Designing a minibinder against the toxin RelE

The target is the addiction module toxin RelE: MRVEYDPDFLKQLKKLDVRIRNRFKKVIIIFSKDPNNSVLNNHKLKDEWVGYRSIDVTNDYRAIYEEVKVGNETFAYFSAFGTHEELYSSIN

The starting binder is: QEIRFYLKLFEEGKYTEEEVEKLISLFLKYNKEQGVRLLRFRVLESDKELIDFFSKNFEFVKEEDGYEVYSNKDLEVYIGENKIVLRIKEEQ

Folding the sequences together gives this model.
Amino acid sequence: MRVEYDPDFLKQLKKLDVRIRNRFKKVIIIFSKDPNNSVLNNHKLKDEWVGYRSIDVTNDYRAIYEEVKVGNETFAYFSAFGTHEELYSSIN
Amino acid sequence: QEIRFYLKLFEEGKYTEEEVEKLISLFLKYNKEQGVRLLRFRVLESDKELIDFFSKNFEFVKEEDGYEVYSNKDLEVYIGENKIVLRIKEEQ
């Protein structure tokens, strides 16, 4: 799976501890090889996040993405990074 | 989001089209250095002006898979029904 990043996603990552950023780097390698790998807990989101998917990065941190098709290419566009509480409390 | 802000300032008469293009180019160069290669916008009701700006100031390239594609030297713009994708070109 090809991956691309929103500027806001990268900004969110840069604010975090290097250990979390390094964990994301490892997770994205797994994702790129097989986005359905069970360790990712990859699943569709509901409600305000309809059309988005979530993968687990740590016990608390999630990376939120959407599949985007441009021409003959499909890629994962990562738009939000945060804890479960941060991501879902801003919805509600 | 910053691109929408620049276009709002243009609509308010604070900047010329040329100044807005320059601001967009600077924003894109900064984000390219951060590893951004694509920007995806979900189309809002207020995005008519954004679409008009690109179709007026960029060269039409092709129509592909429900997208109208425009470009300048820095950027390809894919304008679709529900989303706009900006693809940042590599400098030559």

All structures and binding outcomes described here are computed predictions, not measurements.

The first trial makes two changes, Q1D in a loop at the binder's N terminus and L38M in its first strand. The variant is predicted to bind more avidly than the starting design. Q1 has no steady partner, whereas D1 forms a salt bridge with target K11. M38 keeps the leucine's contacts with target E4 and F75, and its longer, flexible side chain also reaches Y77. Binder Y30 meanwhile settles against target P7. Either change could be responsible, and both enter the working design.

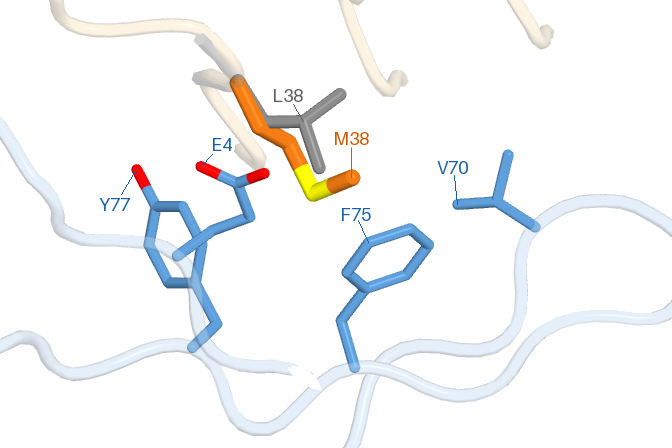
L38M beside target E4, V70, F75 and Y77, with the old side chain in gray, the new one in orange and target residues in blue. In every panel, a dashed line is a polar contact in that particular model; the text goes by what most predictions agree on, which may be fewer bonds.

The next trial pairs M38L with E49K, in the third helix. The modelled bond with the target is weaker than in the working design. Leucine touches the same target residues as methionine, and position 49 has no steady contact with either charge. Binder R87 loses touch with target F75, but the contacts offer little further explanation. Neither change is kept.

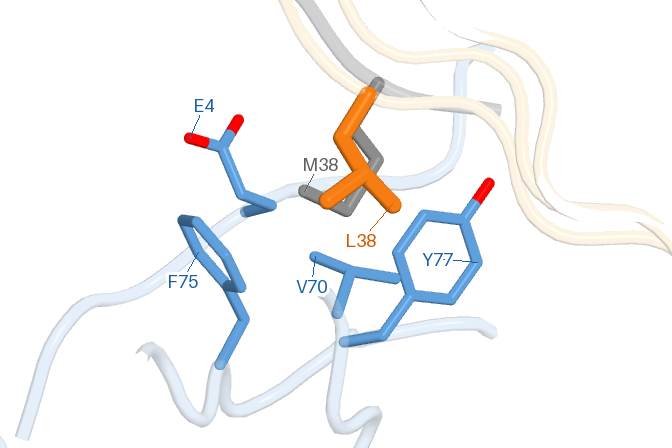
M38L near target E4, V70, F75 and Y77.

For R40T, Y78N and R87K, in the first, fourth and fifth strands, the computed result is much weaker binding. In the working design, R40 forms a salt bridge with target E66, lies against V68 and Y77, and makes a backbone hydrogen bond to Y77. Y78 covers target V70, while R87 pairs with target E73 and touches F75. The variant cannot be placed reliably on the target, so its contacts are unknown, and it is discarded.

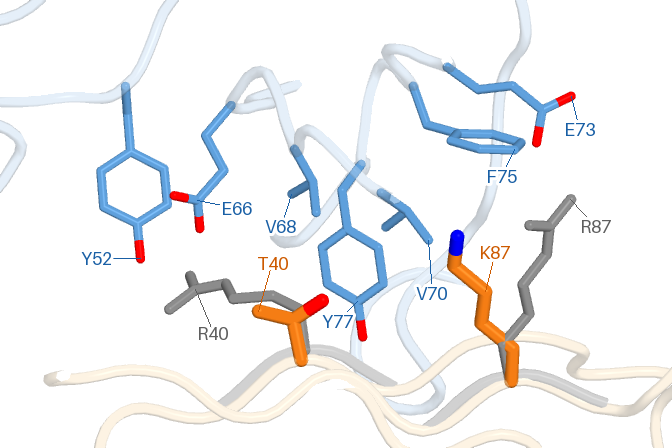
R40T and R87K laid onto the earlier pose, near target E66, V68, E73, F75 and Y77.

With D1A and Y78L, the predicted association deteriorates sharply. Alanine cannot form the salt bridge with target K11, and leucine offers target V70 a smaller surface than tyrosine does. Again no dependable pose emerges, and the working design stands.

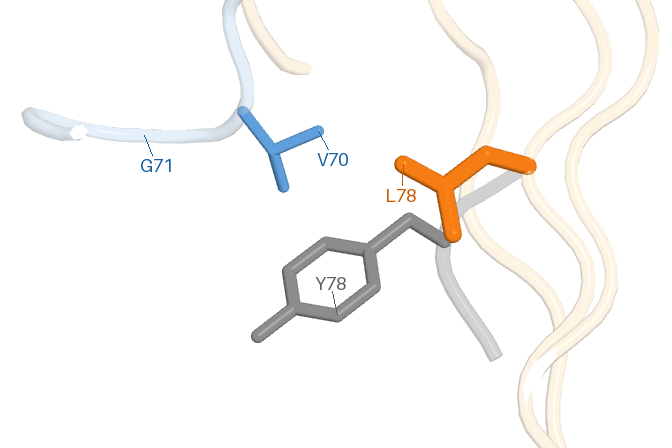
Y78L near target V70 and G71.

The prediction for R37K, in the loop before the first strand, together with Y78S is that binding is far down. The pose is again uncertain, and the pair is dropped. R37 only grazes target E4 and lysine preserves its charge, so suspicion falls on the loss of the ring over target V70. Each replacement of Y78 accompanies a large loss, although none is tested alone.

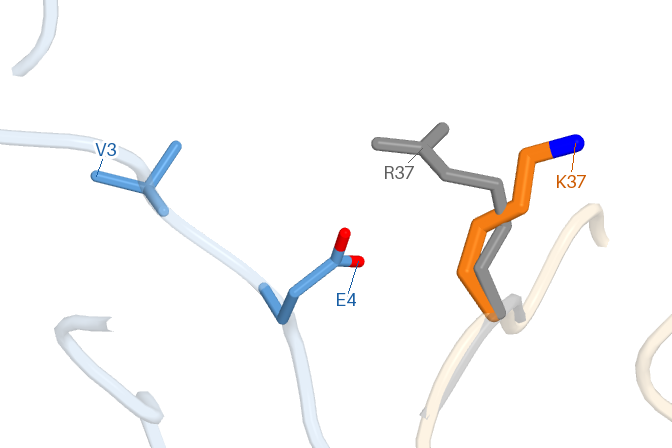
R37K laid onto the earlier pose, near target V3 and E4.

The Y67F variant, changed in the third strand, is expected to bind about as well as the working design. Both rings just brush target K69, which suggests that the tyrosine hydroxyl contributes little here. Y67 stays.

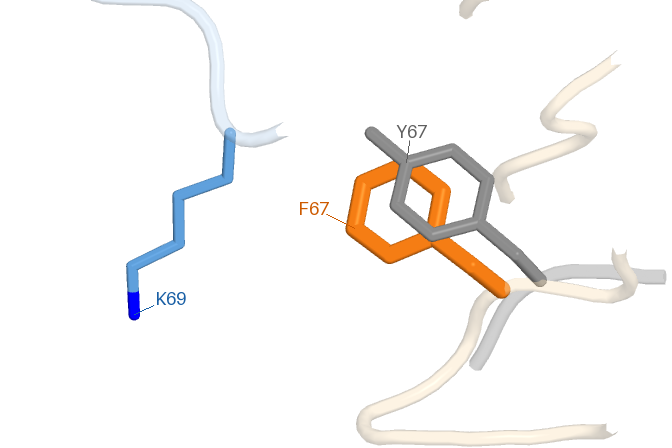
Y67F beside target K69.

With M38F and L39Q, both in the first strand, the modelled bond is about as strong as before. The binder shifts on the target. F38 gives up the methionine's contacts with target F75 and Y77 and only skims E4. Q39 leaves target P7 for E4 and Y5, hydrogen bonding to the Y5 backbone. Binder R40 loses its salt bridge with target E66 and approaches the like-charged R2, but gains a backbone hydrogen bond to E4. Gains and losses apparently cancel, and neither change is adopted.

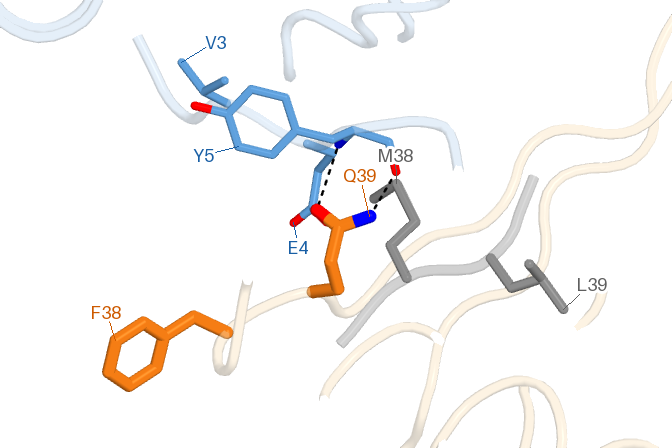
M38F and L39Q near target V3, E4 and Y5, with the old binder laid onto the new pose.

For E64P, in the second strand, computed binding is essentially unaltered. Glutamate lightly touches the target loop at G71 and N72, and proline still grazes G71. New contacts elsewhere, binder M38 with target V70 and binder K83 with target E66, bring no net benefit. E64 remains.

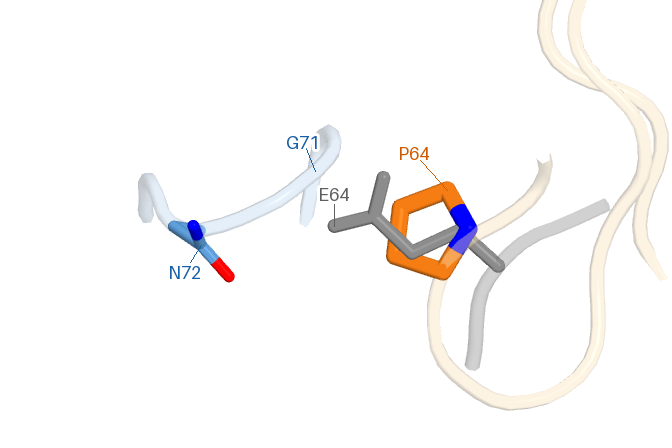
E64P beside target G71 and N72.

With V36F and D65N, both in loops, and E64L, the predicted association deteriorates greatly. V36 rests against target P7, while E64 and D65 make only glancing contact around target G71. Phenylalanine may be too bulky beside P7, but without a trustworthy pose this cannot be separated from the removal of two negative charges. All three are rejected.

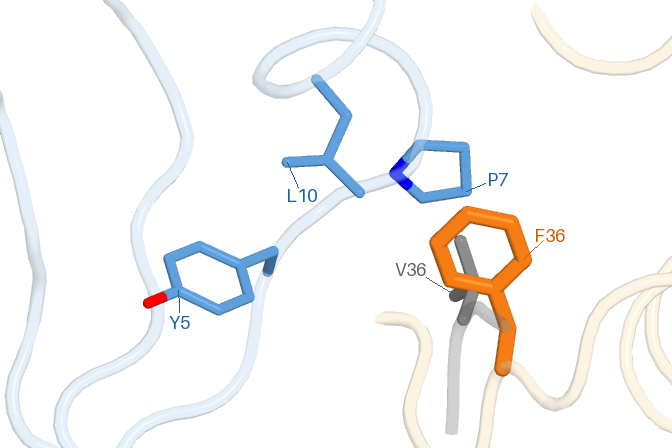
V36F near target Y5, P7 and L10.

The prediction for R40V alone is that binding is far up. Valine gives up the salt bridge with target E66 but keeps the contacts with V68 and Y77 and the backbone hydrogen bond to Y77. Binder K83 takes over the pairing with E66, although that pairing brought no gain with E64P. Valine favors strand geometry and is compact and nonpolar, so it probably suits this hydrophobic patch better than a long, charged arginine. The similarly shaped threonine tried earlier is more polar and came with other changes. R40V joins the working design.

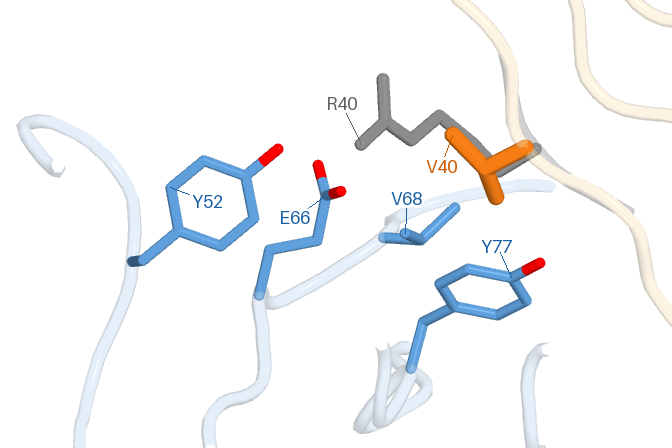
R40V among target Y52, E66, V68 and Y77.

The variant with L39Y and R87P is predicted to bind far less avidly than the working design. Tyrosine still meets target P7, but P87 loses the arginine's contacts with target E73 and F75. Proline lacks a backbone NH and may disturb the fifth strand. Elsewhere, the salt bridges from binder D1 and R4 to target K11 and D8 disappear, despite some new contacts. Neither change is retained.

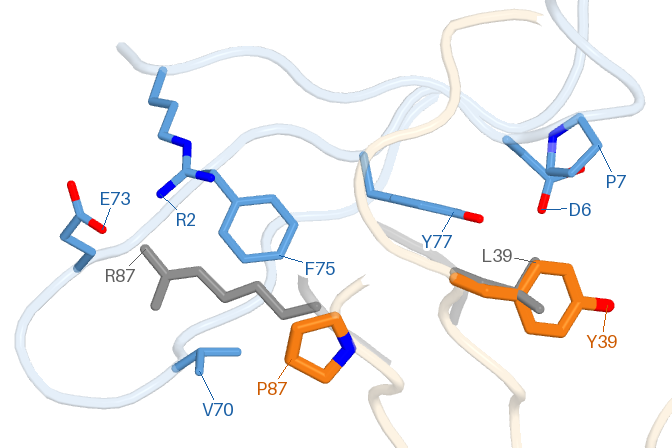
L39Y and R87P near target R2, P7, E73 and F75.

With Y30F in the second helix and K83H in the fifth strand, the modelled bond is much weaker. F30 touches target P7 as tyrosine does. Histidine, shorter than lysine and mostly uncharged, loses the salt bridge with target E66, and binder E90 also parts from target R2. These lost charge pairs may account for the decline, and the variant is set aside.

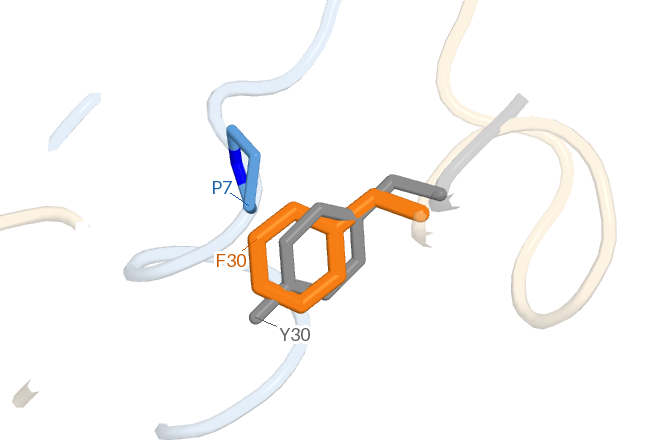
Y30F against target P7.

For R4Q in the first helix, Y30S and M38S, the computed result is much weaker binding. Q4 touches target D8 but cannot form the arginine's salt bridge, and S30 offers little surface to target P7. S38 hydrogen bonds to target E4 and still touches F75, but no longer reaches Y77. The new hydrogen bonds apparently cannot repay the combined loss of charge pairing and nonpolar surface, so the working design is unchanged.

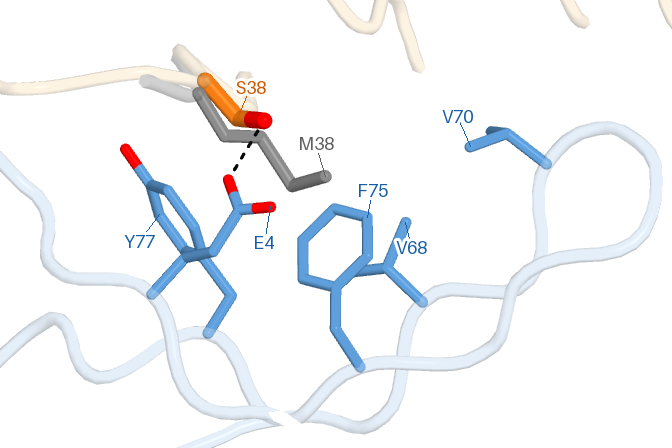
M38S near target E4, V68, V70, F75 and Y77.

With V40L and R87I, the predicted association deteriorates. Leucine preserves the valine's contacts but extends to target E66, whose salt bridge with binder K83 is lost, perhaps through crowding. I87 trades target E73 and F75 for V70. Both changes are dropped.

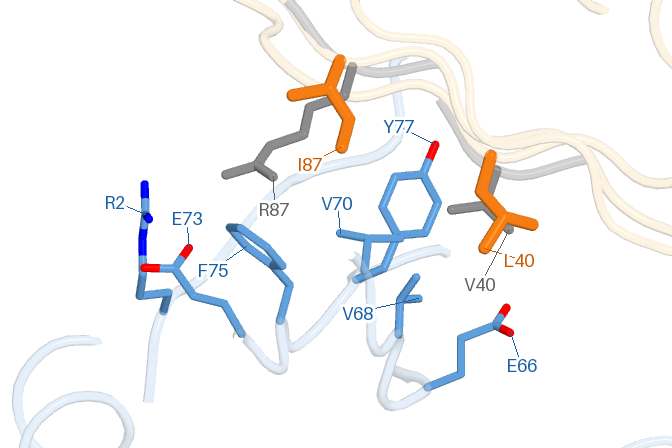
V40L and R87I near target E66, V68, V70, E73, F75 and Y77.

The prediction for I3F in the first helix, R42K in the first strand and R87N is that binding is down. F3 makes fuller contact with target P7 and D8, but K42 exchanges the salt bridge with target E66 for a hydrogen bond to Y52, and N87 only grazes target V70. Binder L39 and V85 also lose their hold on target P7 and V70, respectively. The losses seem to outweigh the gains, and nothing is carried forward.

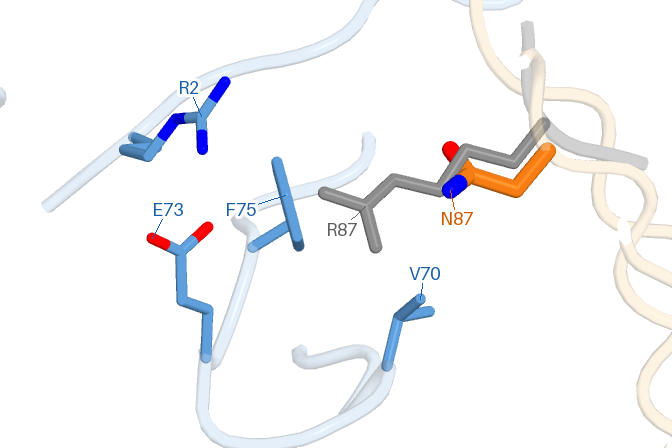
R87N near target R2, V70, E73 and F75.

The variant with R87F and E90Y, the latter in the C-terminal loop, is expected to bind less avidly. F87 lies against target V70 and F75, a reasonable setting for a ring, but cannot pair with E73. Y90 loses the salt bridge with target R2 and finds no new partner. Binder V36 and V85 also lose nonpolar contacts, though M38 gains some. The pair is not kept.

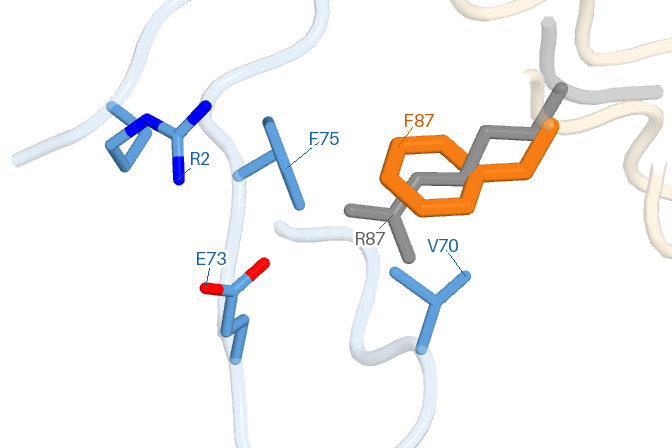
R87F near target R2, V70, E73 and F75.

With R42P, E63R in the second strand and R87L, the modelled bond is weaker. Proline removes the salt bridge from position 42 to target E66 and may distort the first strand, and binder K83 loses E66 too. Position 63 has no steady contact before or after, while L87 only brushes target V70. Leaving E66 unpaired is a plausible cost, and the working design stands.

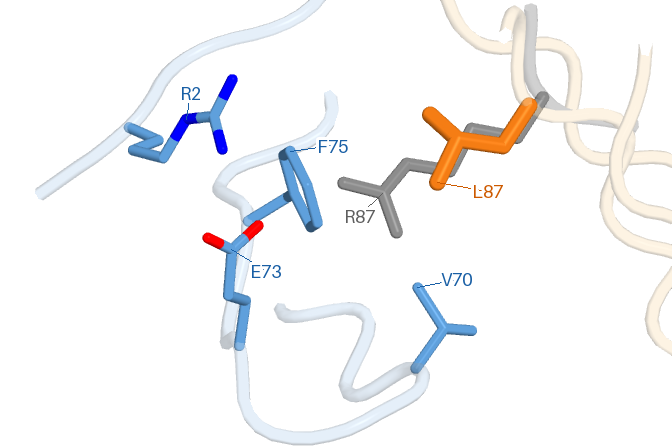
R87L near target R2, V70, E73 and F75.

For L7R and L9K, both in the first helix, together with R87L, the computed result is tighter binding. L7 has no steady partner, but R7 forms salt bridges with target D6 and D8. Position 9 stays out of contact. L87 again only brushes target V70, losing the pairing with E73 but also the proximity to the like-charged R2, and binder M38 gains contact with target V68. Since R87L also appears in the preceding trial, R7 is the likeliest source of the gain, though it is not isolated. All three changes are kept.

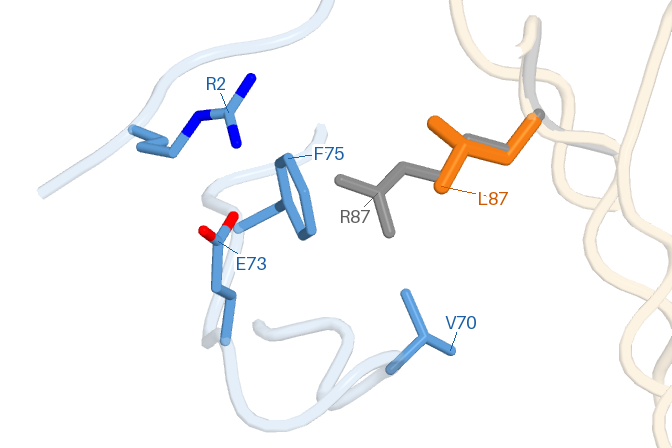
R87L beside target R2, V70, E73 and F75.

This is the best design overall. It carries Q1D, L7R, L9K, L38M, R40V and R87L, has a confidently modelled interface, and is predicted to bind far better than the starting design.

Its sequence is: DEIRFYRKKFEEGKYTEEEVEKLISLFLKYNKEQGVRMLVFRVLESDKELIDFFSKNFEFVKEEDGYEVYSNKDLEVYIGENKIVLLIKEEQ

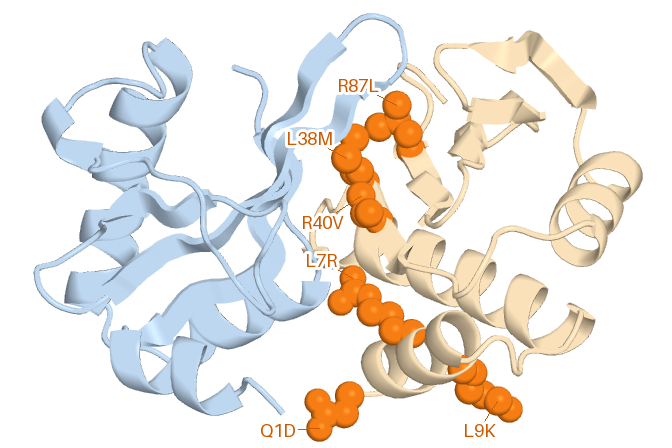
The final complex, with the target in pale blue, the binder in pale orange and side chains that differ from the start as orange spheres.

The predictions favor a binder that covers the target's strand residues V68, V70, F75 and Y77 with nonpolar and aromatic side chains. The clearest preference is for compact valine at binder position 40, with its backbone hydrogen bond to target Y77. M38, Y78 and V85 complete this surface, while I3, Y30, V36 and L39 surround target P7.

Around these patches, the favored design matches charges: acidic binder residues at 1 and 90 face target K11 and R2, and arginines face target D6 and D8 from the first helix and E66 from position 42. Position 87 need not stay charged, and positions 64 and 67 tolerate the single substitutions tried. On the evidence of combined changes, the predictions disfavor replacing Y78, shrinking positions 30 and 38 to serine, adding bulk at 36, putting proline at 42 or 87, and leaving target E66 without a positive partner.